# Designing a minibinder around a phenylalanine of the arginine repressor

A phenylalanine on a short, alanine-rich helix is the most distinctive residue of this site on the arginine repressor from Boudabousia liubingyangii. The starting design was a helical minibinder of 90 residues. All structures here were modelled, and every effect on binding came from a computed interface score rather than an experiment.

Target sequence: MSRAKRLRAIKDLIDNQVIGSQSELQTALENAGFKVTQATISRDLLELGATRVRGVGGSFRYVLSGDHLKADPAFNPRRAQTTTVTIESIRIAQNQIVVRTLTGAAQFLAAAIDSLDEERILGTIAGDDTILLICENQTDANDVAEFLQNTYS

Starting binder: SLAEEMAKEFEKIYKKAKNKENLPETAKQLLILFKESLEELLKEERELERRRKKGGSGEERRKERKFRRRLKRIEPGFEYIRRLLKQYIQ

The two are predicted to dock like this:
Amino acid sequence: MSRAKRLRAIKDLIDNQVIGSQSELQTALENAGFKVTQATISRDLLELGATRVRGVGGSFRYVLSGDHLKADPAFNPRRAQTTTVTIESIRIAQNQIVVRTLTGAAQFLAAAIDSLDEERILGTIAGDDTILLICENQTDANDVAEFLQNTYS
Amino acid sequence: SLAEEMAKEFEKIYKKAKNKENLPETAKQLLILFKESLEELLKEERELERRRKKGGSGEERRKERKFRRRLKRIEPGFEYIRRLLKQYIQ
Repeated sequence: MSRAKRLRAIKDLIDNQVIGSQSELQTALENAGFKVTQATISRDLLELGATRVRGVGGSFRYVLSGDHLKADPAFNPRRAQTTTVTIESIRIAQNQIVVRTLTGAAQFLAAAIDSLDEERILGTIAGDDTILLICENQTDANDVAEFLQNTYS
Repeated sequence: SLAEEMAKEFEKIYKKAKNKENLPETAKQLLILFKESLEELLKEERELERRRKKGGSGEERRKERKFRRRLKRIEPGFEYIRRLLKQYIQ
């Protein structure tokens, strides 16, 4: 049985492509010559320690746990700061969160934030390099800002 | 559709820009960011078309508003990219 070859193929695929669902991974594996059920794929992902993270533009992507994140160009912490993150700062003023971005990136990051359907955010305004997020209170603003920092910084 | 028209125009721009050696890293970041945002927008559009065949609902209306909101954000970002890149790809 070529389980080892299948696991290596999964590693290569998620390292080299943005794969956001088990269905997408199944299709990619079939194209690479592996016919497997989604149950097998789910167990393989667990064995590899693969997790889904939110990437550039708000889509999800599988990445390997631990040290393999350093090698993933899209989701490596260093790479995330240069590729997915155009955030220069996140600051809180009472119930308001001010996000400064690379010029031109604010609307794209705001679109990703809108896709979260985060109920603690009452409203969002984006310009060229600034996003203003309004929360109901300071506790919500603190929590949302921490989430944004961890997700996009 | 507007999303499809932006995709066609983006393909032209991306094709010209990806091989330019003098393109700033920040412009490359914006191209990648827009590409992913556009892919999500097109995915949402296809989902809305599929749901219309099953009939309208409150859930469909909510997803339609969500799609329009994402479109409203992506369109001005694309306009900025177009103006920025004119300097490099003429």

That phenylalanine, target F108, was met by binder L33 and F34 from helix 2 and I81 from helix 3. The target's L102–G104 loop lay at one end of the site, and its acidic D114 and D117 at the other. Each trial was compared with the parent, meaning the best design up to that point.

## The target helix and its flanks

Trial 1 made the replacement E44F in binder helix 2, and the predicted effect was negative. The glutamate had only grazed target S115, and the variant could not be placed reliably on the target. A large aromatic group may be unsuited to this polar edge, but there were no trustworthy new contacts to confirm that.

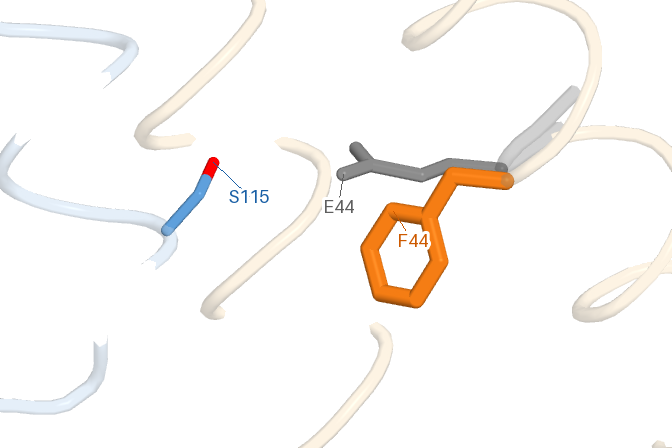
E44F near target S115, with the variant laid onto the earlier pose and, as in all close-ups, the old side chain gray, the new one orange and target residues blue. In every panel, a dashed line is a polar contact in that particular model; the text goes by what most predictions agree on, which may be fewer bonds.

Trial 2 combined R73S and I81W in helix 3 and was inferior by the score. Binder R73 had lain against target A110, A111 and D114, forming a salt bridge with D114 and a hydrogen bond to the T124 backbone. Serine lacks both the reach and the charge for this, while tryptophan might crowd F108 where isoleucine had fitted. The variant's pose was uncertain, and either replacement could have been responsible.

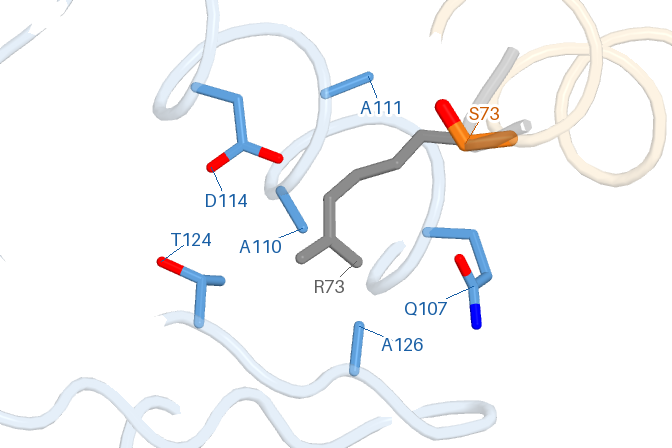
R73S with target Q107, A110, A111, D114, T124 and A126.

In trial 3, T26R in helix 2 was predicted to bind worse. The threonine had rested against target L102. No dependable binding mode emerged with arginine, so the contacts did not explain the result.

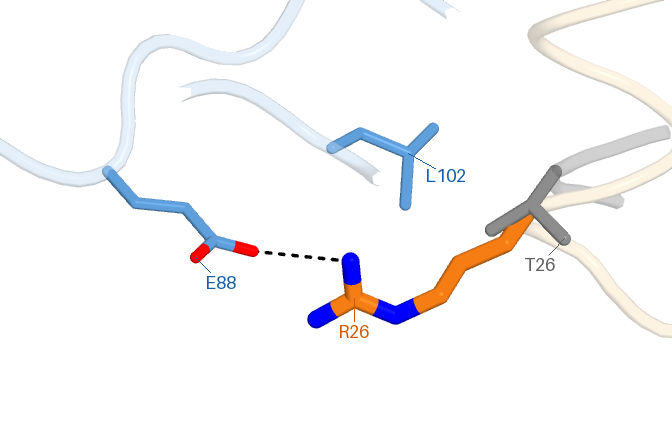
R26 replacing T26 in the binder, shown with target E88 and L102.

Trial 4 paired E36D in helix 2 with G77F in helix 3, a combination expected to reduce affinity. Binder E36 had no consistent partner, and G77 just brushed target F108. A glycine can let two helices approach closely, so a ring there may have obstructed the fit. However, the complex was too uncertain to show this, and the two replacements were not separated.

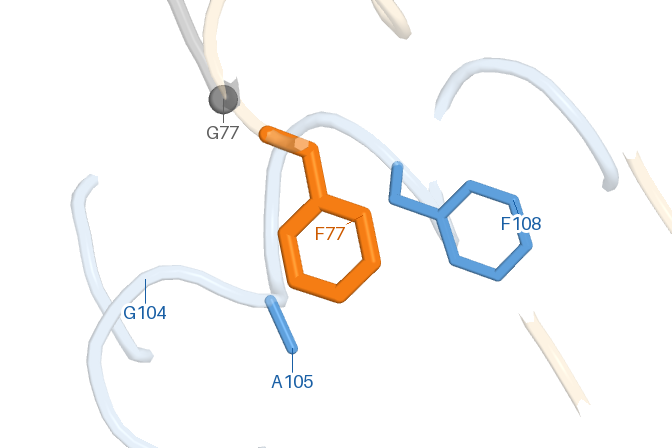
G77F with target G104, A105 and F108.

## The Q107 and F108 face

Trial 5 introduced P76I in helix 3 and was far superior by the score. Proline had made only glancing contact with target Q107, whereas isoleucine settled against it. The pose shifted, and binder I74 gained contact with F108. Isoleucine offers a branched nonpolar surface to the methylenes of glutamine, and it restores the backbone NH that proline lacks. Both closer packing and a more regular helix may therefore have contributed. This design became the parent.

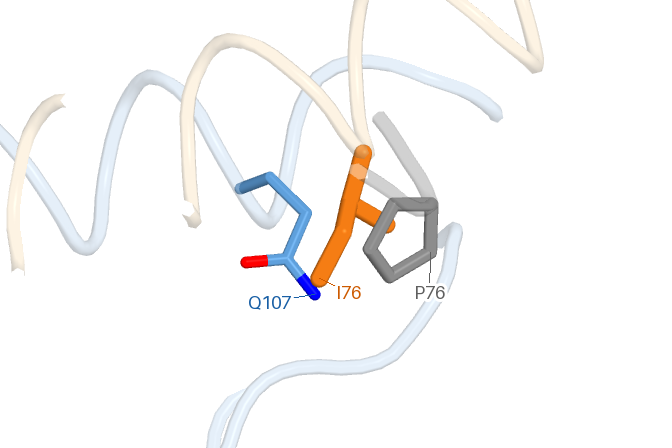
P76I beside target Q107.

For Y80H in helix 3, trial 6, the predicted effect was negative. Tyrosine had covered target T103 and G104, but histidine reached only G104. Binder I74 picked up A111 in the shifted pose, yet the parent stayed ahead. Glycine leaves the loop backbone exposed, and the larger ring probably covered that flat patch better.

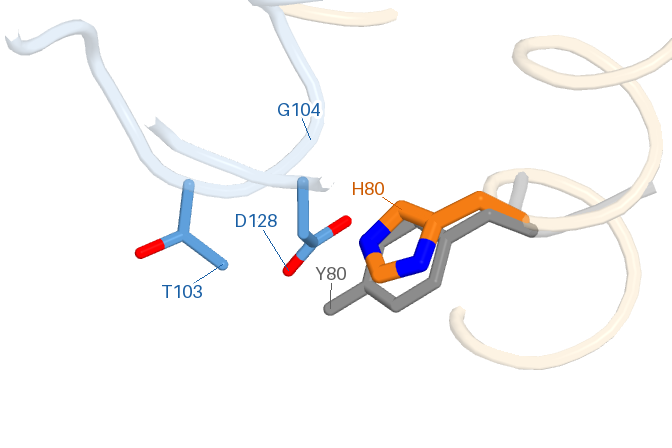
Y80H with target T103, G104 and D128, the old binder laid onto the new pose.

Trial 7, F34Y in helix 2 with R70A in helix 3, was predicted to bind worse. Tyrosine kept the phenylalanine's contact with target F108 and added a hydrogen bond to the G104 backbone. Binder S37 also met F108 as the pose moved. Alanine, meanwhile, gave up the arginine's light contacts with A111, D114 and S115. The cost could have come from burying a hydroxyl or from removing a positive charge near the acidic patch. Either way, an extra hydrogen bond did not ensure a better result.

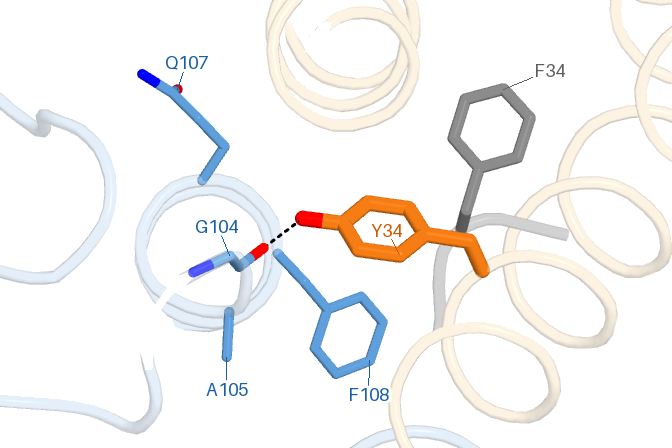
F34Y with target G104, A105, Q107 and F108.

Trial 8 brought together E36R and G77L, which were expected to reduce affinity greatly. In the parent, binder E36 lay at the fringe of target R79 and T82, and G77 skimmed Q107 and F108. The variant had no reliable placement. Arginine could have repelled R79, and leucine could have crowded the target helix. Both bulky residues tried at position 77 came in losing designs, but each was accompanied by a change at 36.

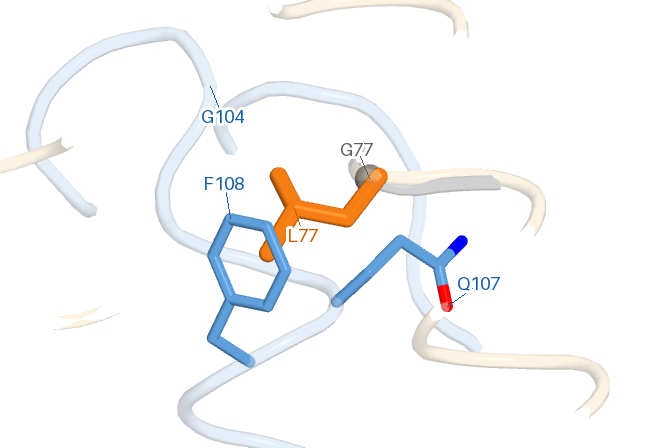
G77L with target G104, Q107 and F108, the variant laid onto the earlier pose.

## The nonpolar patch and its rim

With L30Q in helix 2, trial 9 was far inferior by the score. Leucine had fitted against target L102, G104 and A105, and without it the model found no convincing pose. Glutamine is similar in size, but its amide needs hydrogen-bond partners. Burying it against this largely nonpolar patch was probably costly.

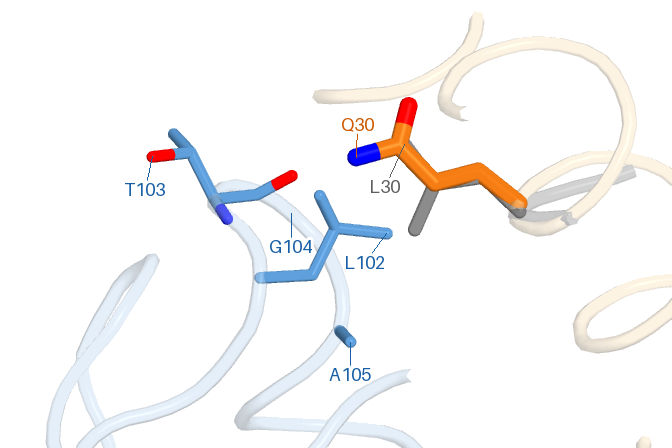
L30Q with target L102, T103, G104 and A105, the variant laid onto the earlier pose.

Trial 10 tested S37D in helix 2, and the predicted effect was strongly negative. Serine had been in marginal contact with target F108. Aspartate pressed against that ring and formed a salt bridge with target R79. As the pose shifted, binder I74 traded F108 for A111, and R69 gained a hydrogen bond to the T124 backbone. The likely lesson was that stripping water from a carboxylate beside an aromatic ring can cost more than a salt bridge returns.

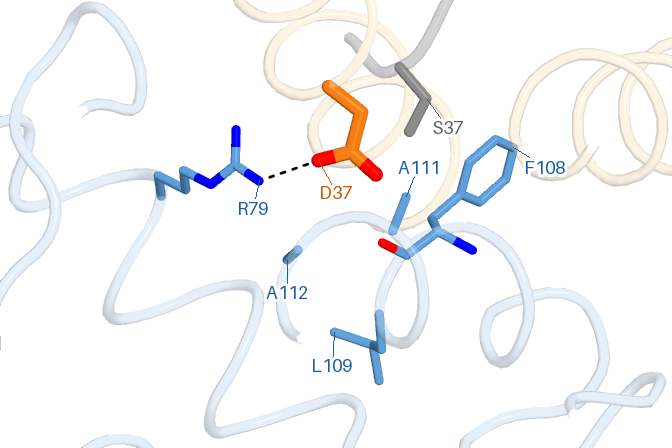
S37D with target R79, F108, L109, A111 and A112.

Y80K, in trial 11, was predicted to bind worse. In an altered pose, lysine contacted target D128 and formed a salt bridge with it, but left the tyrosine's partners T103 and G104. As with histidine, coverage of the loop was reduced, which suggested that it mattered more than an added charge pair.

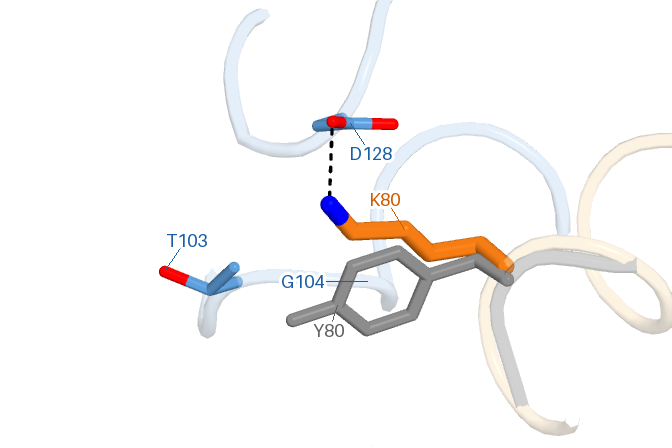
Y80K with target T103, G104 and D128, the old binder laid onto the new pose.

Trial 12 combined F34H and I81V and was expected to reduce affinity sharply. Both positions still touched target F108, and the shifted pose even added a hydrogen bond from binder R69 to the T124 backbone and contact between R70 and D114. The contacts alone thus did not explain the loss. Histidine is more polar than phenylalanine and valine is smaller than isoleucine, so the pair may have enclosed F108 less well, though their shares were unknown.

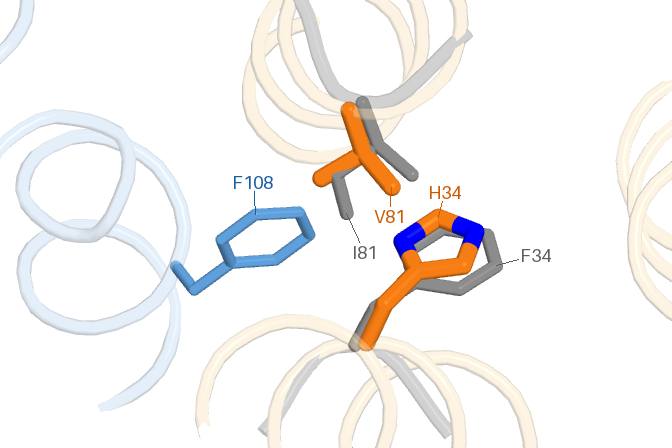
F34H and I81V around target F108, the old binder laid onto the new pose.

## The loops bordering the site

Trial 13 returned to T26R, and the predicted effect was positive. Arginine retained the threonine's contact with target L102 and added a hydrogen bond to the T103 backbone. With the change in pose, binder Q29 reached L102 and I74 reached A111. A long side chain can lay its methylenes along a leucine while its polar tip finds the backbone. The same replacement had lost in trial 3, before P76I, so its benefit apparently depended on the fit that I76 provided. R26 was carried forward.

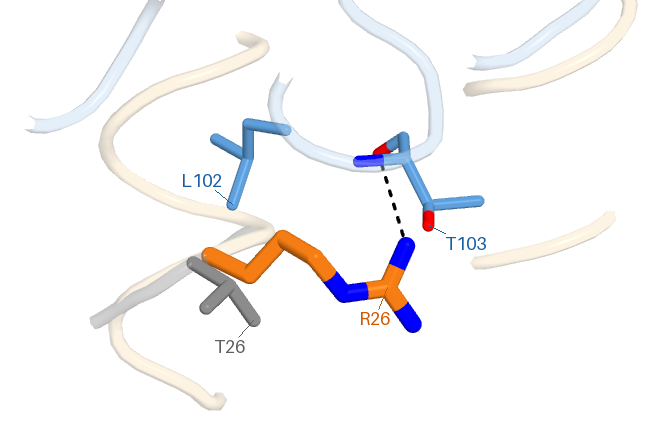
T26R with target L102 and T103, the old binder laid onto the new pose.

In trial 14, K15E in helix 1 and I32Q in helix 2 left predicted binding essentially unchanged. Position 15 had no persistent target contact with either charge. Position 32 exchanged a faint contact with target A74 for one with T82 as the pose moved. Both seemed peripheral, and the parent was kept.

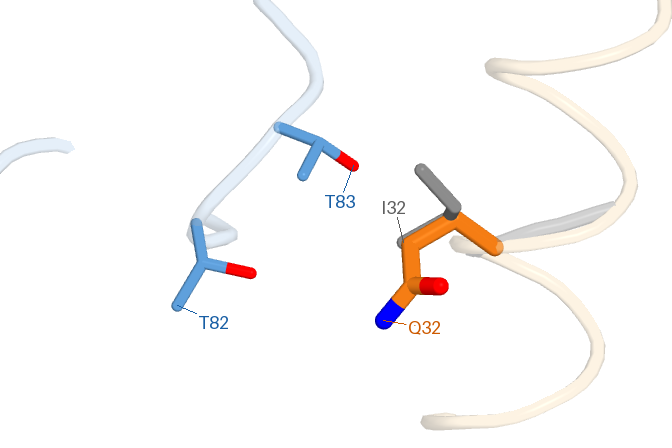
I32Q near target T82 and T83, the old binder laid onto the new pose.

Trial 15 made K66I and K72R in helix 3, together expected to enhance affinity. Lysine 66 had formed a salt bridge with target D117, whereas isoleucine lay against both D114 and D117. In the new pose, binder R62 took over the salt bridge, although E59 also came close to the like-charged D117. Position 72 had no lasting target contact before or after. Added packing with the charge pairing preserved was a plausible explanation, but neither replacement was tested alone. Both entered the parent.

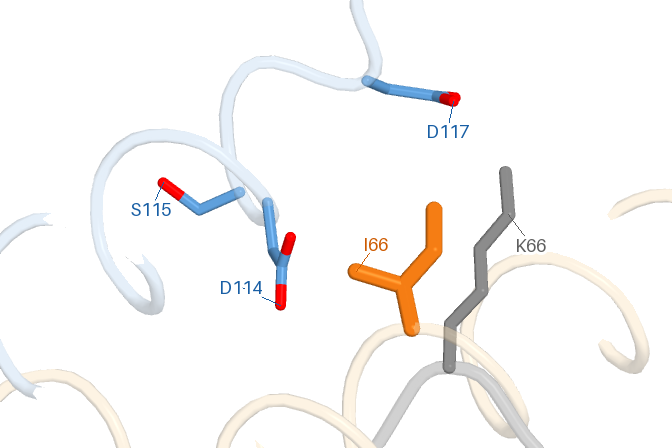
K66I with target D114, S115 and D117.

Trial 16 tried R26Q, and the score was about level with the parent's. Glutamine kept the contact with target L102 and the hydrogen bond to the T103 backbone. It lost the arginine's packing against T103, while binder L30 gained contact with L102. In this background, reach and a hydrogen-bond donor seemed to matter more than charge. R26 was retained.

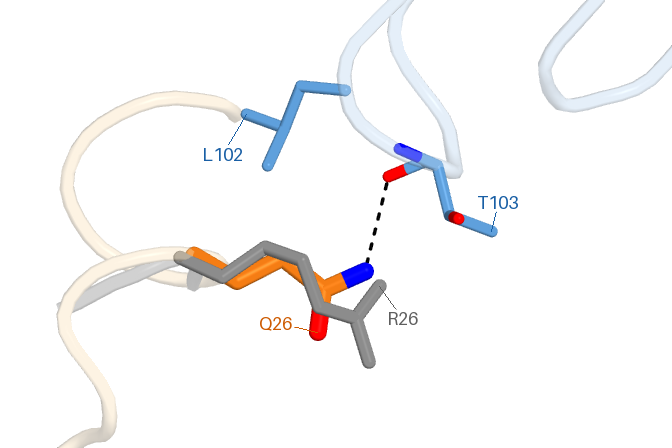
R26Q with target L102 and T103, the old binder laid onto the new pose.

## What this target wants

The best design came from trial 15 and carried T26R, K66I, K72R and P76I. It was predicted to bind far better than the start, with a confidently modelled interface.

Final binder: SLAEEMAKEFEKIYKKAKNKENLPERAKQLLILFKESLEELLKEERELERRRKKGGSGEERRKERIFRRRLRRIEIGFEYIRRLLKQYIQ

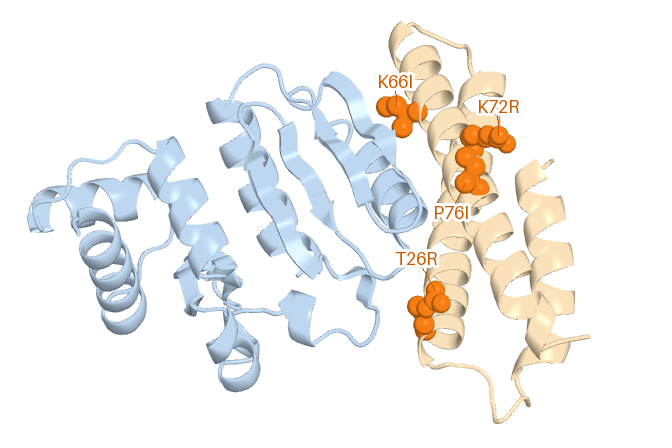
The final complex, with the target pale blue, the binder pale orange and the side chains that differ from the start as orange spheres.

The predictions favored a nonpolar center, with binder L33, F34, I74 and I81 around target F108, L30 over G104 and A105, and isoleucine at 76 against Q107. At the target's L102–G104 loop, they favored tyrosine at binder 80 and, once I76 was present, arginine or glutamine at 26 to reach the T103 backbone. At the acidic end, the best model paired binder R69 and R73 with D114 and R62 with D117, with I66 lying against both aspartates.

The predictions argued against glutamine at binder 30, aspartate at 37, phenylalanine at 44, and histidine or lysine at 80. Paired replacements gave weaker grounds for keeping G77 small and leaving F34, R70, R73 and I81 alone. Overall, they favored close nonpolar packing around target F108 with charges at the rim, and did not reward a new salt bridge that disturbed the central fit.